Student: The target is Arabidopsis chloroplastic GCN5-related N-acetyltransferase 10 (GNAT10): CASTESLTSLTQNNAAEIELKYLVSQHGWDVRRLNRDDEDEIRRVSLVQAEAFHIPLALFDDFFFMFFQAEVLSALLYKLKNSPPDRYACLVAEQTSETETLSSSSVVGVVDVTAQTESSVLRYFPGVEEYLYVSGLAVSKSQRRKKMASTLLKACDVLCYLWGFKLLALRAYEDDAAARNLYSNAGYSVVETDPLWTSTWIGRKRRVLMSKRFS

The starting design is an 86-residue minibinder: DPEARELAWEALEYMSEGEFEEALEILDEAIKINPENAKAYLRKGLVLALMGRHDEAVRAFERAVEVAPTDPLAKLALEIAKEALE

Backbone model:
Amino acid sequence: CASTESLTSLTQNNAAEIELKYLVSQHGWDVRRLNRDDEDEIRRVSLVQAEAFHIPLALFDDFFFMFFQAEVLSALLYKLKNSPPDRYACLVAEQTSETETLSSSSVVGVVDVTAQTESSVLRYFPGVEEYLYVSGLAVSKSQRRKKMASTLLKACDVLCYLWGFKLLALRAYEDDAAARNLYSNAGYSVVETDPLWTSTWIGRKRRVLMSKRFS
Amino acid sequence: DPEARELAWEALEYMSEGEFEEALEILDEAIKINPENAKAYLRKGLVLALMGRHDEAVRAFERAVEVAPTDPLAKLALEIAKEALE
């Protein structure tokens, strides 16, 4: 399959070139690491992130959205500046171009991958001391979501391999069947659902911890 | 205050990932530790406004203005939040 050939190709490249090349190319989507030296790309990524989690307001939505995007940009800049390059990556998706157009405006999907050691996850995996956490999966509404999202998730697998981790983990809302199906099809399995009392007593939506193990 | 800065970053991270309820919990803890934290009140008001909880957003922005009366962002956010309640 295409993913196996992609992994073989990546193992033949030196580490510096891996940072600048596409990790996965499939279904018309190319996924690579965010170029931290490209200010326009960083701003575009923050917009994609903010749009994915924004529920439009009835009035004055432009002000609060701009305020939120500024906070999202701040978070992204902080992670880029303060994280070692083998413990955090912002992965970006763009449409495969036959004309070699390489504009930062072409980024339409993103996902974060972060090395973590949270006991809330590790308690289910004896002998595992750290894992990669997948978060912030966001795709532009103007693009086909399922194929782009699955390609982004495959790139997370590639990073997991390249960085030497054996466990990927993420959380999805219990009532988000589309997201849970996406992750299940990508090889993630349910580990734990938040206790029922979190939705009843605290009023918080319940989440499902899902994981994907390698070896 | 190192503890307050750690909470502020944690809240910002939850906010940036759309985990608004978690962000509110962390922001409330930050406010409990330092009730003069204007940024925490601003972020709380923003998150509440994004969730459509406009009356609570107004109260958070009012606290931000009280703590930082010269902050133009706090004043503007309060004015806009009040108009959204009309």

Where do they meet?

Tutor: Binder helices 3 and 5 cover a hydrophobic patch formed by target Phe60, Phe63, Phe64, Phe67 and Phe68. Helix 1 lies along target Glu71 to Lys79, while glutamates in and beside helix 2 pair with target Arg204 and Arg207. These structures and all the binding effects are plausible computed predictions, not measurements.

Student: What happens with the binder mutations Tyr14Leu and Leu50Met?

Tutor: Tyr14 has no lasting target contact, while Leu50 touches target Phe64 and Phe68. The variant scores level with the parent sequence, which stays. Met50 keeps only Phe68, and binder Trp9 loses target Lys79, apparently at little cost.

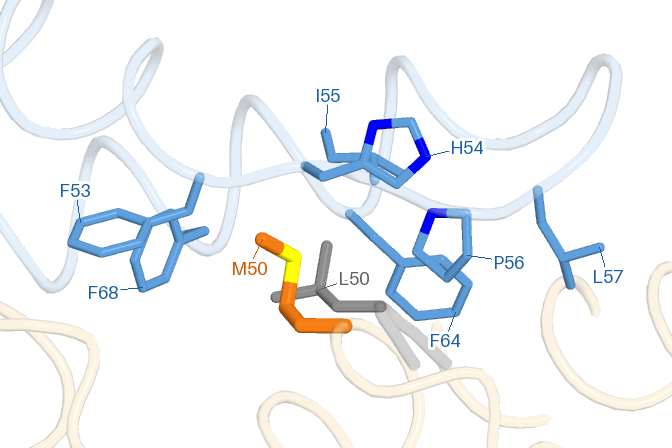
Leu50Met near target Phe64 and Phe68, with the old side chain gray, the new one orange and target residues blue. Here and below, any dashes link polar atoms that lie close in one sampled model; the text follows the consensus of the predictions, so the two can differ.

Student: And Tyr14Leu with Glu17Leu?

Tutor: Glu17 hydrogen-bonds to target Ser135 but sits near the similarly charged Asp112. The predicted effect is neutral, so neither mutation is kept. Leu17 rests against target Asp112, Ser135 and Gly136; relief from repulsion may offset the lost hydrogen bond.

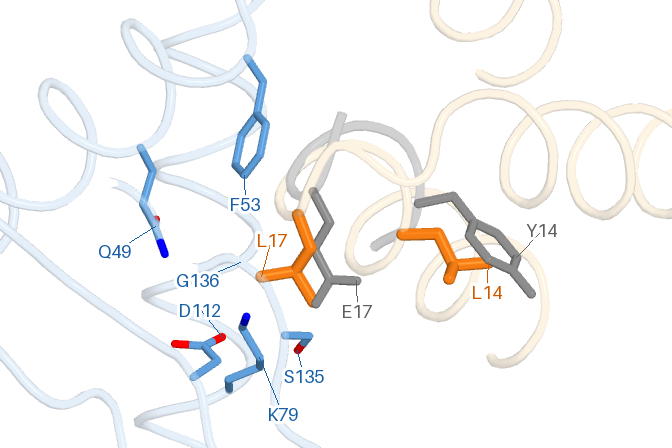
Glu17Leu and Tyr14Leu, with target Asp112, Ser135 and Gly136.

Student: What about Tyr14Leu with Phe20Trp?

Tutor: Phe20, in helix 2, touches target Phe68. Predicted binding is essentially unchanged, and the parent sequence stands. The larger ring also reaches target Phe53, but binder Arg43 loses its packing against target Glu71, perhaps cancelling the gain.

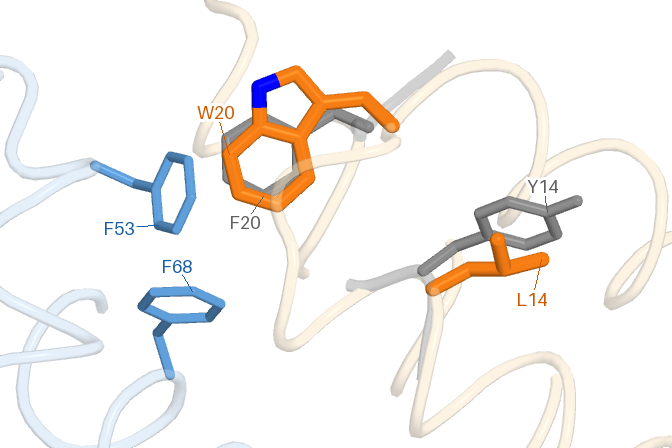
Phe20Trp and Tyr14Leu, with target Phe53 and Phe68.

Student: And Tyr14Leu with Ser16Met?

Tutor: Ser16, in helix 1, sits against target Val72. This variant is predicted to bind worse and is dropped. Met16 adds target Phe53, but binder Trp9, Leu12 and Met15 all change contacts, suggesting that the bulk displaces the helix.

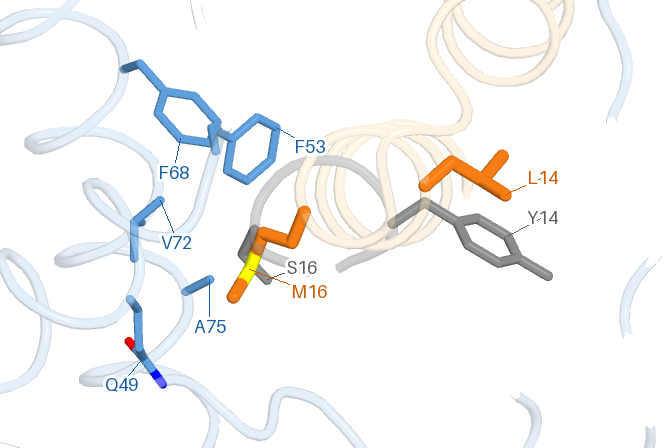
Ser16Met and Tyr14Leu, with target Phe53 and Val72.

Student: How does Tyr14Leu fare with Leu76Tyr?

Tutor: Leu76, in helix 5, touches target Phe63. The modelled interface improves slightly, and both mutations enter the parent sequence. Tyr76 still meets Phe63, while Leu14 has no steady partner. Packing between aromatic rings is a likely explanation, though Tyr76 is not tested alone.

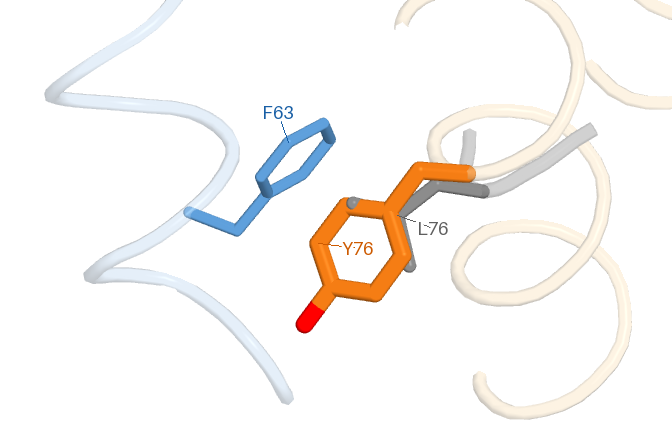
Leu76Tyr beside target Phe63.

Student: What do Lys44Leu and Tyr76Leu do?

Tutor: Lys44, in helix 3, makes no consistent target contact, and Tyr76 lies on target Phe63. The predicted effect is slightly negative, so both stay as they are. Neither replacement changes partners, and the small decline fits giving up the aromatic ring.

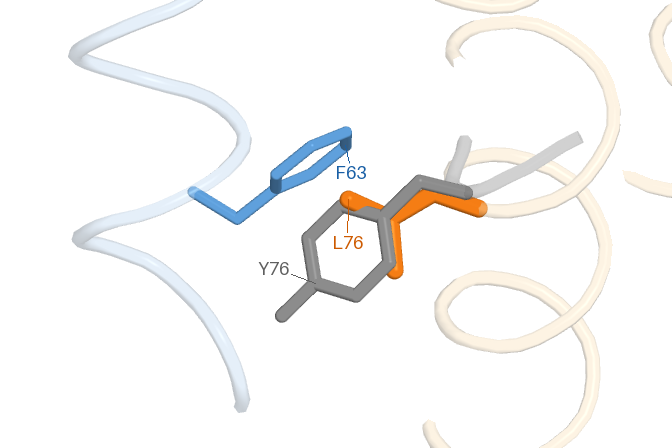
Tyr76Leu beside target Phe63.

Student: And Ala8Tyr with Tyr76Leu?

Tutor: Ala8, in helix 1, has no regular target partner; Tyr76 has Phe63. The variant scores below the parent sequence and is discarded. Tyr8 finds no partner and Leu76 retains Phe63. Losing the ring may contribute, but the contacts do not explain the clearer drop.

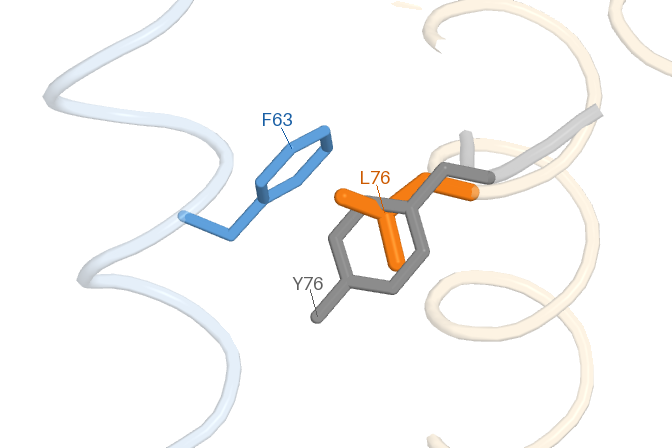
Tyr76Leu with target Phe63.

Student: What about Ser16Lys with Tyr76Leu?

Tutor: The old residues touch target Val72 and Phe63, respectively. The modelled interface deteriorates, and neither mutation is kept. Lys16 adds target Gln49, Ala75 and a salt bridge to Asp112, while binder Leu12 loses target Ser74, as with Met16. Position 16 may lack room for long side chains, although Tyr76Leu could share the blame.

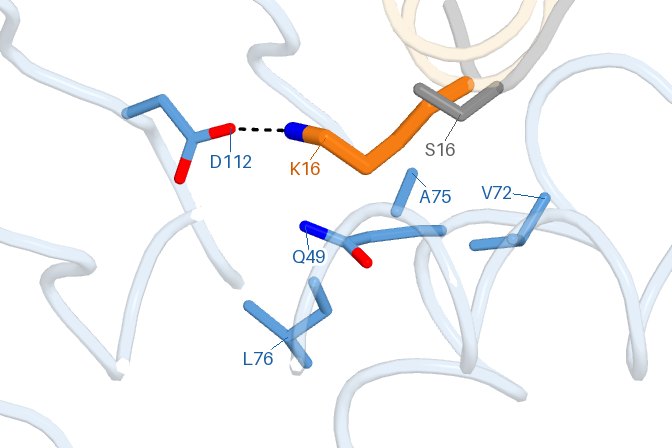
Ser16Lys among target Gln49, Val72, Ala75 and Asp112.

Student: What comes of Glu21Trp with Ala49Met?

Tutor: Glu21, in helix 2, touches target Arg204, and Ala49, in helix 3, touches target Phe64. The variant is predicted to bind better and becomes the parent sequence. Trp21 spreads across target Tyr173 and the loop from Trp201 to Arg204, while Met49 stays on Phe64. Nearby, binder Leu24 meets target Trp201, and binder Glu25 and Asp28 hydrogen-bond to target Ser199 and Trp201, respectively. The broad indole ring plausibly settles that loop against helix 2, but the two mutations' contributions cannot be separated.

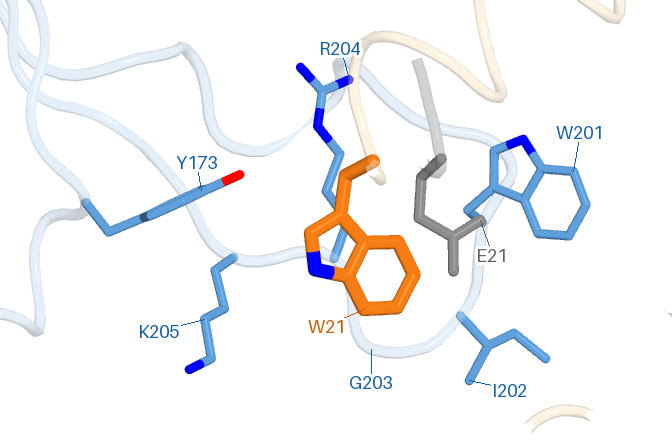
Glu21Trp with target Tyr173 and the loop from Trp201 to Lys205.

Student: How about Met15Leu, Lys44Tyr and Ala84Leu?

Tutor: In the current parent sequence, Met15 touches target Glu71, Lys44 target Trp201, and Ala84 target Phe60. The predicted effect is negative, so the set is dropped. Leu15 switches to target Phe68, Tyr44 keeps Trp201, and Leu84 adds target Leu59 and Phe64. However, binder Glu19 and Glu22 lose hydrogen bonds to target Tyr173, as does Glu25 to target Ser199. Those losses may outweigh the added packing.

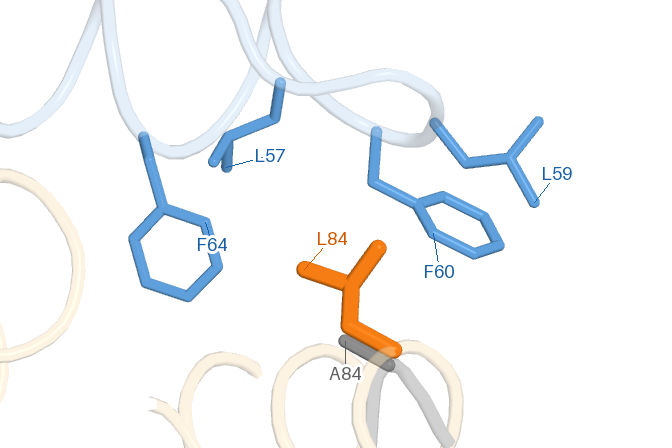
Ala84Leu near target Leu59, Phe60 and Phe64.

Student: And Asp28Glu with Leu85Lys?

Tutor: Asp28 lies against target Trp201 and hydrogen-bonds to it; Leu85, in helix 5, has no stable contact. The variant scores about the same and is not adopted. Neither new residue holds the target, and binder Trp21 loses some contacts, so the Asp28 bond seems dispensable.

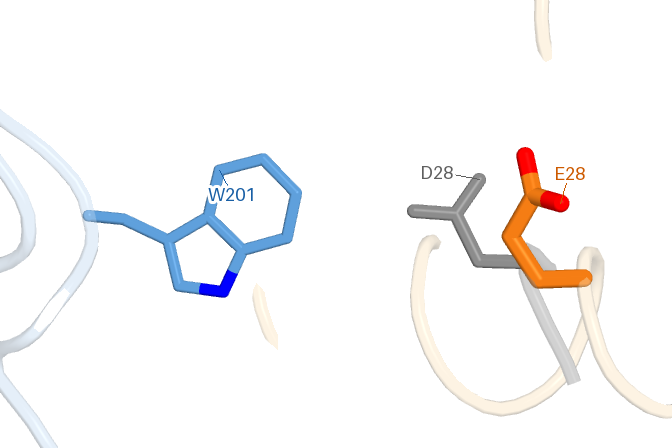
Asp28Glu with target Trp201.

Student: What does Ala84Leu do alone?

Tutor: Ala84 touches target Phe60 from the end of helix 5. Predicted binding holds steady, leaving the parent sequence in place. Leu84 adds target Phe64, but binder Glu19 loses its bond to target Tyr173, and binder Arg53 leaves target Trp201. This neutrality points to Met15Leu, Lys44Tyr or their combined setting as the source of the earlier triple's decline.

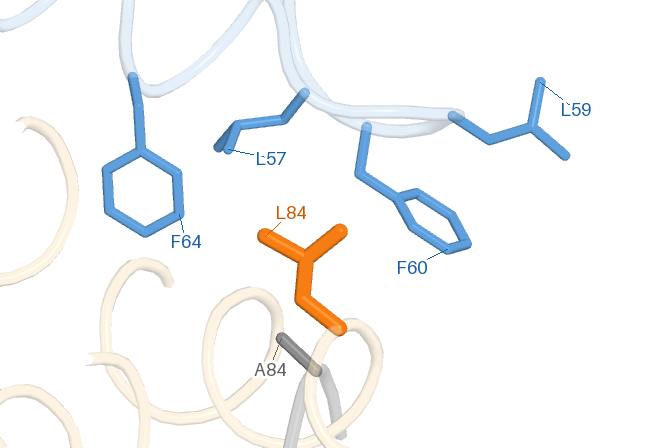
Ala84Leu beside target Phe60 and Phe64.

Student: What about Trp21Leu, Met49Ala and Tyr76Leu?

Tutor: Trp21 covers target Tyr173 and the Trp201 loop, Met49 touches target Phe64, and Tyr76 target Phe63. The modelled interface deteriorates, and the variant is set aside. Leu21 holds only target Arg204, whereas Ala49 and Leu76 keep their partners. Lost loop coverage is a likely cause, though all three side chains shrink together.

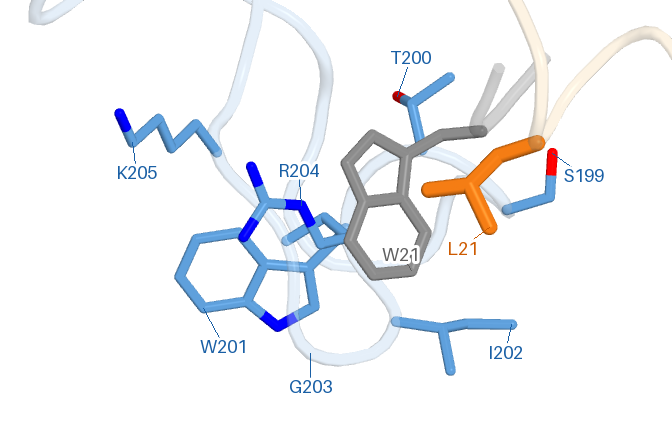
Trp21Leu beside the target loop from Ser199 to Lys205.

Student: And Met15Leu, Ile26Lys, Lys39Gln, Leu50Met and Ala84Leu together?

Tutor: Met15, Leu50 and Ala84 touch target Glu71, Phe68 and Phe60, respectively; Ile26 and Lys39 have no persistent partners. The variant scores slightly above the parent sequence, and all five mutations are kept. Leu15 moves to target Phe68, Met50 adds target His54, Leu84 adds target Leu59, and binder Phe20 gains target Ile55. Lys26 and Gln39 stay off the interface. Small packing gains may add up, with no single mutation earning the credit. Since Leu15 and Leu84 are tolerated here, Lys44Tyr becomes the likelier culprit in their earlier combination.

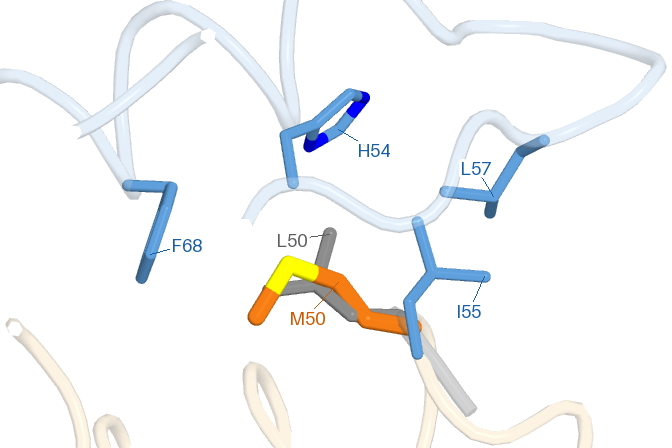
Leu50Met among target His54, Ile55, Leu57 and Phe68.

Student: Which design is best overall?

Tutor: That variant, which has a confidently modelled interface and is predicted to bind far better than the start: DPEARELAWEALELLSEGEFWEALEKLDEAIKINPENAQAYLRKGLVLMMMGRHDEAVRAFERAVEVAPTDPLAKYALEIAKELLE

It carries Tyr14Leu, Met15Leu, Glu21Trp, Ile26Lys, Lys39Gln, Ala49Met, Leu50Met, Leu76Tyr and Ala84Leu.

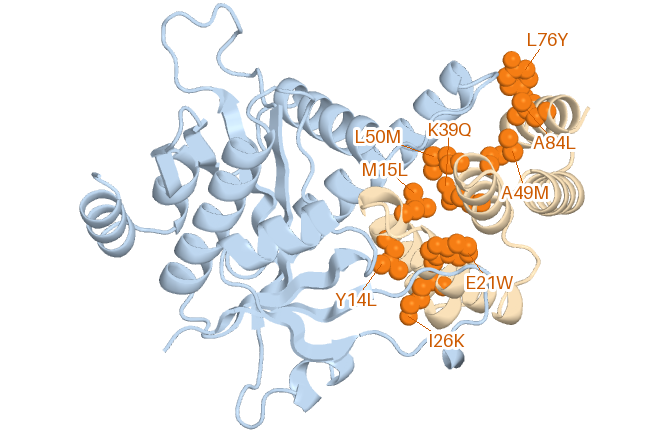
The final complex, with the target pale blue, the binder pale orange and side chains that differ from the start as orange spheres.

Student: So what does this target want from a binder?

Tutor: The predictions favor hydrophobic cover for the target's phenylalanine patch, supplied by binder Leu15, Phe20, Leu46, Met49, Met50, Leu73, Ile80 and Leu84, with tyrosine apparently preferable to leucine at 76. The clearest predicted gain pairs Met49 with a broad aromatic, Trp21, against the target's Trp201 loop. Around these, binder Glu19, Glu22 and Glu25 complement target Arg204 and Arg207, and binder Arg43 pairs with target Glu71, although no variant tests those residues.

The predictions argue against long side chains at binder position 16, against shrinking 21, 49 and 76 together, and more tentatively against tyrosine at 8 or 44. They favor added contacts that leave the neighboring packing and hydrogen bonds intact.